Substitutions in a nanobody designed against a MADF domain-containing protein

The target is a MADF domain-containing protein from Cucujiformia.

Target sequence: MEWNDEQVLVLIDLFRERRHLWDSSDPNYKLKNKRHDSLMEIAVSFGIERLEIERKWKNLTSHFWREKKKENETKTTGSGADEPYTSKWFAYQPMMFLGDKNEPRNTQDSGQRKQEVSL

Starting nanobody, numbered sequentially along the chain: QVQLVESGGGLVQAGGSLRLSCAASGNIYEPLMWGWYRQTPGSQRELVATIVLRRDDDAGNTNYVDSVKGRFTISGDNAKNTVYLQMSSLKPEDTAVYYCNLIAKDSESGRTTAYWGQGTQVTVSS

Co-folded model of the target and the binder:
């Protein structure tokens, strides 16, 4: 399947709503059957194979964490970088839920997939 | 209950045109993406075209499988909960059952869900 940016944004929405697919603190995160069923639901939605959905998501998350790492290195080091890195990737902000910290109200550009933000 | 109903299929000679329509009934909270898929016996359902319609007057963001580019046009009207497929320069290999698809947020659950029509036959004779 060829992916355009809008299809990628829809895919991200489908994953965001299925927290057990990306949040290691979710009670269902390690449950293989729950994960399989959710991935199949997404795959049916796009009319493609589950393995293709998994591959696409893996590529998106890898790209997100590379962008997040670049951003964090210019913000948190105190190195005085001449220009802070700001991602220009269209999916960076939509995927920020992977990087949320404990913020009371809004998603922040920081993070780890491992922790759900508790408000 | 959301239901999708396709129409506009039929028999057409090669080089001809057809316009497929798909209308959704029921409570759809937020349509995200419409699609047309096709299937021949013994094969998996194949993506034909998708459209993401924004709230504004923007033209939809479209995608097509290579074999239909320049011949098929997907369009939609979220206010009417309807998607269309204008098929031109039809070829015998376009013969299939065509299914419409909607990915939307369901009004009762708030979950993002896919809805499928029952399909309409398109037959292109040489």

All structures and effects described here are computational predictions, not measurements.

1. The starting design is the first template, the design against which a mutant is compared. R54Y replaces a CDR2 arginine that forms a salt bridge with target E6. Relative to the template, it probably binds about the same and is not kept. The mutant cannot be placed reliably, but the result suggests that this bridge is dispensable.

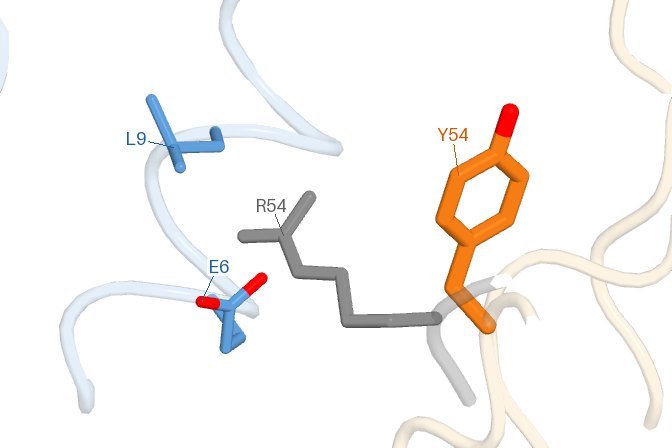
R54Y near target E6 and L9, with the old side chain gray, the new one orange and target residues blue. In every panel, a dashed line is a polar contact in that particular model; some don't hold up in repeat predictions, and the text doesn't count them.

2. D58S changes a CDR2 aspartate with no stable target contact. Predicted binding is preserved, and the template stands. The mutant's pose is uncertain, though little effect is expected from a residue outside the interface.

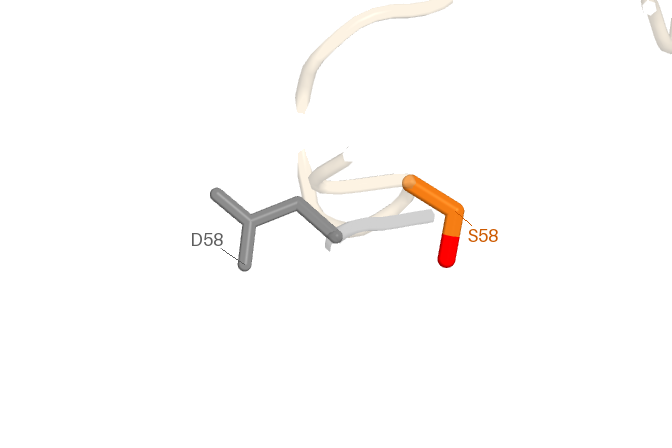
D58S laid onto the template's pose, with no target residue close enough to draw.

3. L32E+M33Q alters CDR1, where L32 grazes target V10 and D13, and M33 rests against target Q7 and F46. The variant shows poorer predicted binding and is dropped. No dependable pose emerges. Polar groups may suit the hydrophobic V10 and F46 badly, and glutamate could repel D13, but the substitutions cannot be separated.

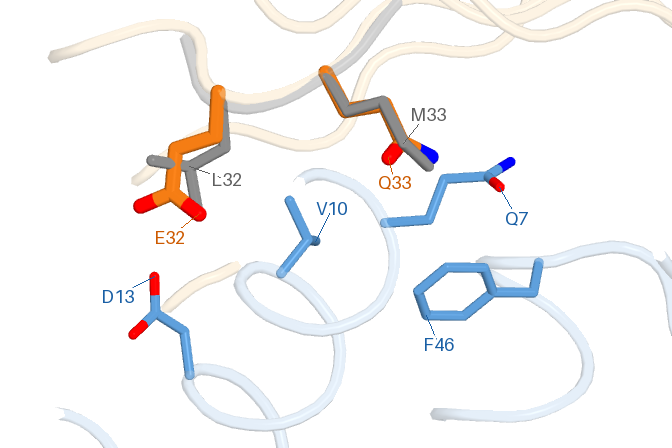
L32E+M33Q laid onto the template's pose, beside target Q7, V10, D13 and F46.

4. K105R+G110E changes CDR3, where K105 forms a salt bridge with target E17 and G110 only brushes it. With both substitutions, binding is likely to be better, and this mutant becomes the template. R105 keeps the bridge, E110 finds no lasting partner, and binder I103 gains contact with target F46. Arginine's broad guanidinium group may hold E17 more effectively, although neither substitution can be credited alone.

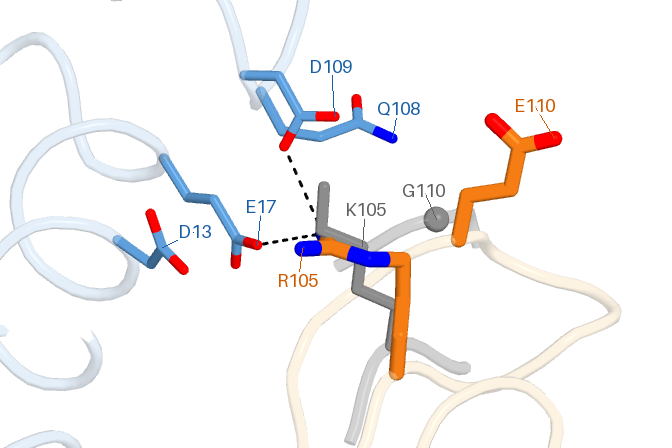
K105R+G110E with target D13, E17, Q108 and D109.

5. I103V shortens a CDR3 side chain lying against target V10, S45 and F46. The binder bearing it is predicted to engage the target less tightly, so isoleucine stays. The pose is unresolved, but valine plausibly leaves this largely hydrophobic patch underfilled.

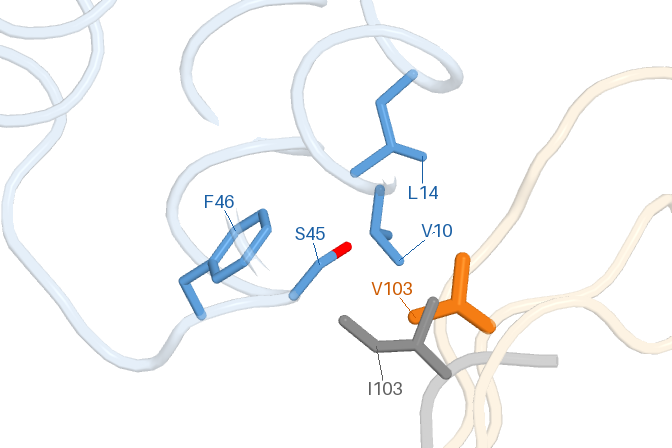
I103V with target V10, L14, S45 and F46.

6. L32G removes the CDR1 side chain that skims target V10. In the prediction, this mutant looks like a large step backward, and it is discarded. It has no reliable pose, and so slight a contact does not explain the loss. Leucine may instead support the loop's shape, which glycine would loosen.

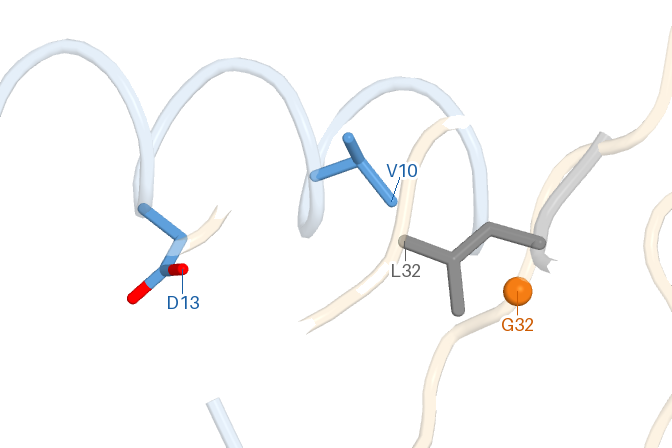
L32G with target V10 and D13.

7. M33T+T112D changes CDR1 M33, which contacts target F46, and CDR3 T112, which lies against target L14 and hydrogen-bonds to E17 through both backbone and side chain. Relative to the template, it probably binds far worse and is not retained. No pose is well supported. Threonine may fall short of F46, and aspartate would bring a negative charge beside E17; either could contribute.

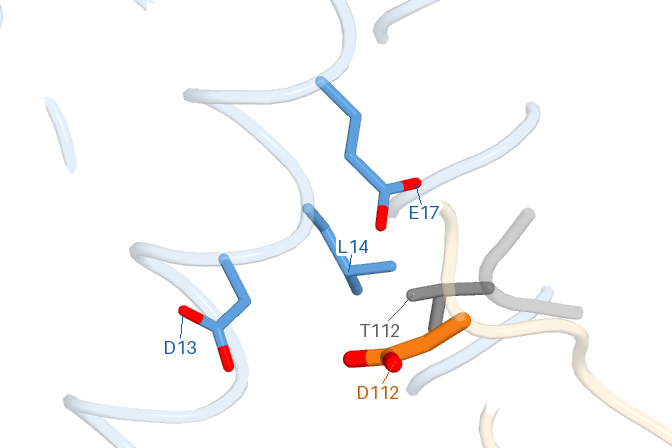
T112D laid onto the template's pose, beside target D13, L14 and E17.

8. R54Y+R105Y replaces the arginines that form salt bridges with target E6 and E17, respectively. Predicted binding is impaired, and the template is unchanged. The mutant's placement is uncertain. Because R54Y alone was roughly neutral in the starting design, the lost charge at position 105 is the likelier cause.

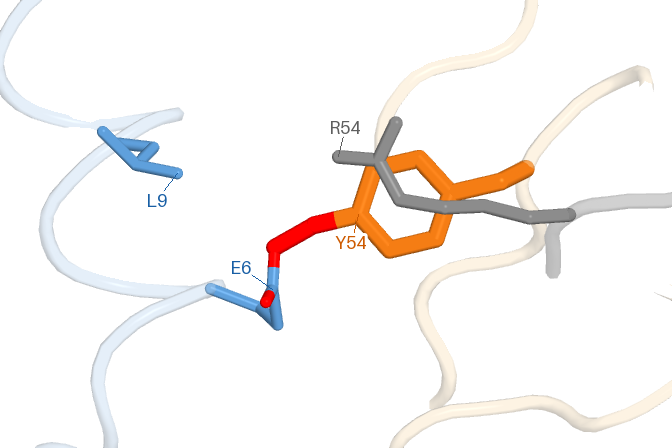
R54Y with target E6 and L9.

9. T112W changes only the CDR3 threonine that contacts target L14 and hydrogen-bonds to E17. The variant shows much poorer predicted binding and is set aside. It cannot be positioned with confidence, but the bulky indole probably crowds a site suited to a small, neutral hydroxyl-bearing residue.

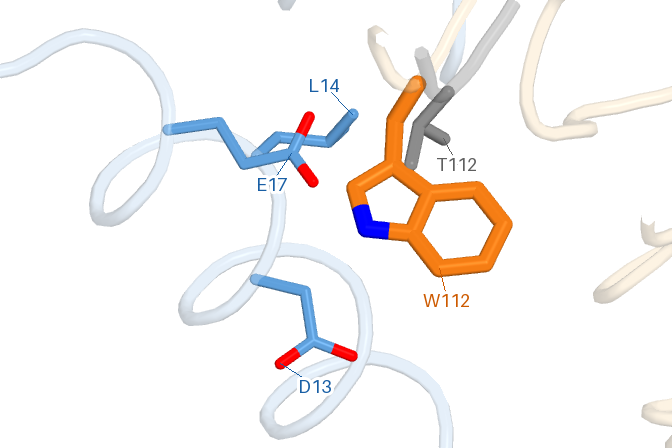
T112W with target D13, L14 and E17.

10. A114P replaces a CDR3 alanine that sits against target S45. With this substitution, binding is likely to be poorer, so it is not adopted. The pose is unclear. Proline restricts the backbone and lacks an amide hydrogen, either of which could hinder a close approach to S45.

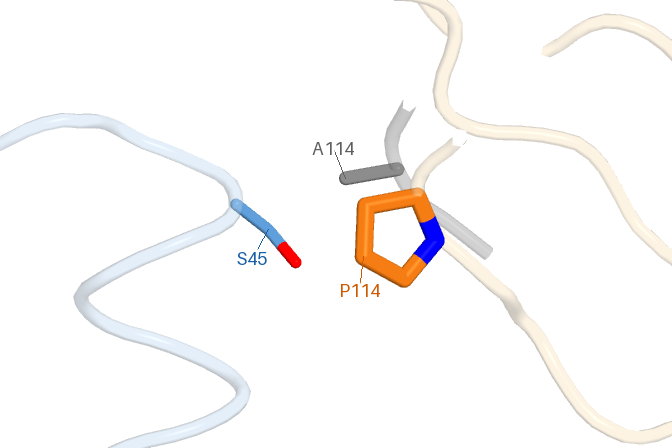
A114P with target S45.

11. I103N puts an amide in place of the CDR3 isoleucine that meets target V10, S45 and F46. The binder bearing it is predicted to engage the target far less tightly and is dropped. No trustworthy pose is obtained. The loss exceeds that with valine, suggesting that this site needs hydrophobic character as well as size.

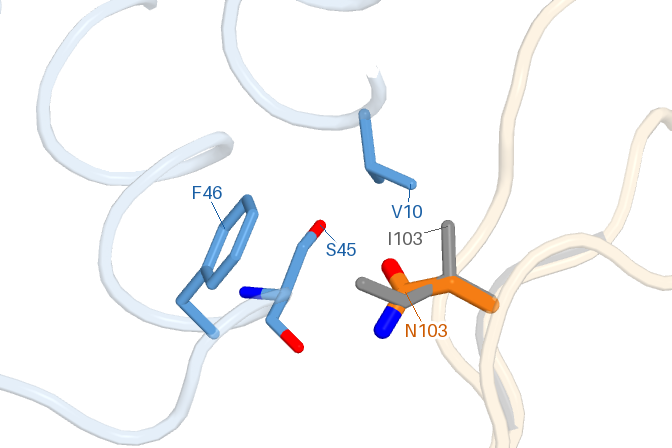
I103N laid onto the template's pose, beside target V10, S45 and F46.

12. A114G removes the CDR3 methyl group that rests on target S45. In the prediction, this mutant looks like a large improvement, and it becomes the template. The G114 backbone now hydrogen-bonds to S45, as does neighbouring binder T113. Losing the side chain apparently lets the loop settle closer to the target helix, consistent with proline's poor showing.

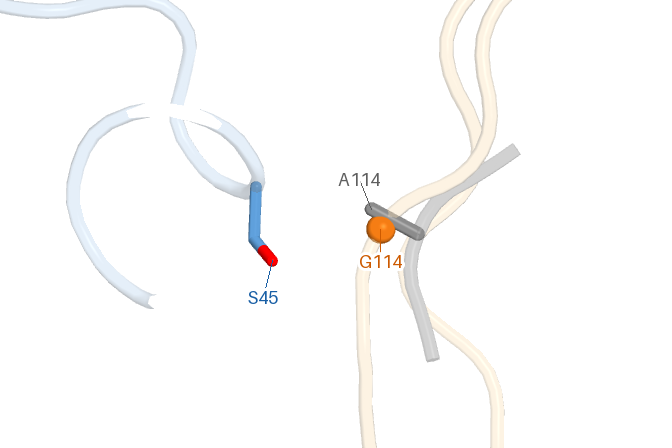
A114G with target S45.

13. T113L replaces a CDR3 threonine that hydrogen-bonds to target E41 and S45. Relative to the template, it probably binds about the same, and threonine is kept. Leucine leans on E41 instead, while binder M33 and N63 gain contacts with target V10 and N4. Binder Y37 loses contact with target G47, and binder T50 and N63 lose hydrogen bonds to target Q7 and the E2 backbone. Added packing may offset the lost polar interactions.

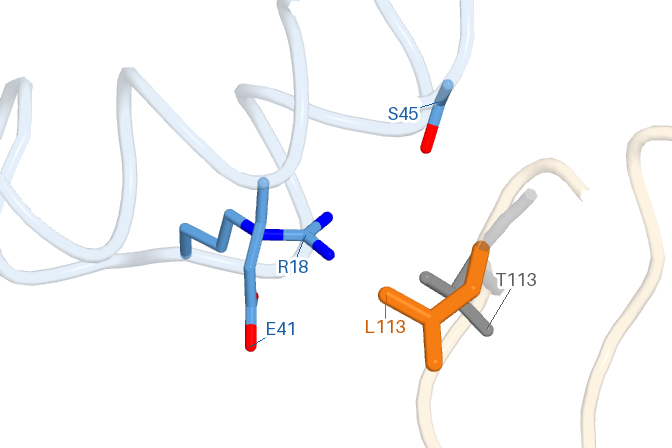
T113L with target R18, E41 and S45.

14. R105N+G114L changes the CDR3 residues that provide the salt bridge to target E17 and a backbone hydrogen bond to target S45. Predicted binding is severely impaired, and the mutant is discarded. The pose shifts: N105 merely grazes target D13, and L114 lodges against target L14 and E41. Binder Y37 moves its hydrogen bond from the target's F46 backbone to that of S45, and binder M33 leaves target Q7. Lost charge, added bulk or both may be responsible.

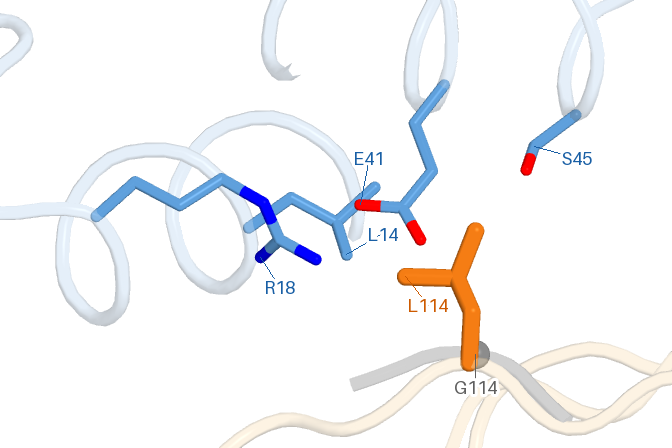
G114L with the template laid onto the new pose, beside target L14, R18, E41 and S45.

15. T50V swaps a hydroxyl for a methyl on the CDR2 residue that hydrogen-bonds to target Q7. The variant shows better predicted binding and becomes the template. Valine lies against Q7, and binder M33, R54 and N63 gain contacts with target V10, L9 and M1, respectively, although N63 no longer packs against Q7. A nonpolar group of the same size seems to fit better here, perhaps because binder N63 can still supply Q7 with a hydrogen bond.

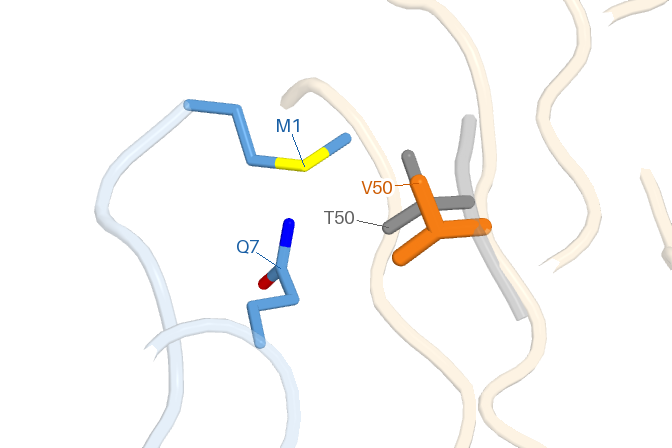
T50V with target M1 and Q7.

16. V50I+R105M changes the CDR2 valine against target Q7 and the CDR3 arginine paired with target E17. With both substitutions, binding is likely to be far poorer, so the template stands. I50 still contacts Q7, but M105 scarcely reaches E17. Binder Q44 loses a hydrogen bond to target E49, and binder R54 and N63 lose their contacts with target L9 and M1. The missing salt bridge fits the other losses involving position 105, but isoleucine's extra bulk may also matter.

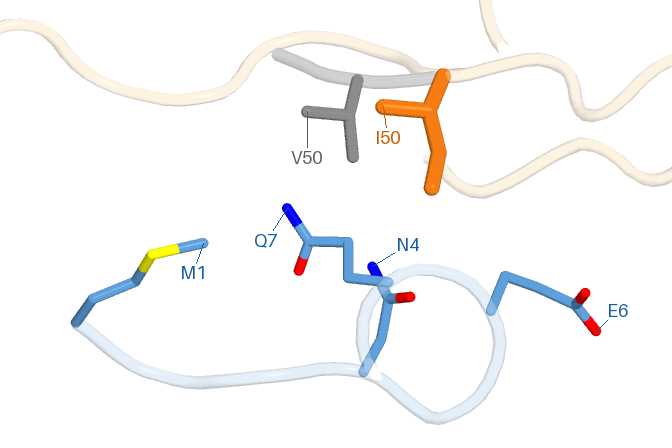
V50I with target M1, N4, E6 and Q7.

The best design carries T50V+K105R+G110E+A114G. It has a confidently modelled interface and is predicted to bind far better than the starting nanobody.

Final sequence: QVQLVESGGGLVQAGGSLRLSCAASGNIYEPLMWGWYRQTPGSQRELVAVIVLRRDDDAGNTNYVDSVKGRFTISGDNAKNTVYLQMSSLKPEDTAVYYCNLIARDSESERTTGYWGQGTQVTVSS

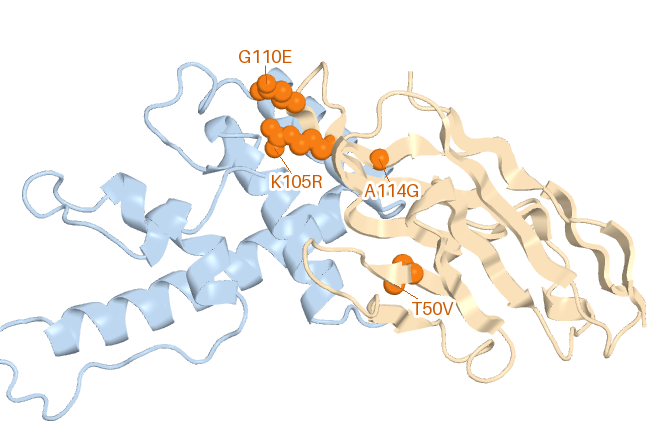
The final complex, with the target pale blue, the binder pale orange and side chains that differ from the start as orange spheres.

The predictions favor a binder that covers target V10 and F46 with hydrophobic side chains: isoleucine at 103, supported by methionine at 33, with valine at 50 against target Q7. Leucine at 32 is worth keeping despite its slight contact. Target E17 appears to want a positive charge at 105 and a small hydrogen-bonding residue such as threonine at 112, although every loss of that charge was tested alongside another substitution. Target S45 is best approached by glycine at 114. Framework Y37 and N63 add hydrogen bonds in the final model but were not varied, while positions 54, 58 and 113 tolerate the replacements tried. The predictions disfavor smaller or polar residues at 103, glycine at 32, bulk at 112 and a side chain at 114, and, less certainly, neutral residues at 105 and an acid at 112.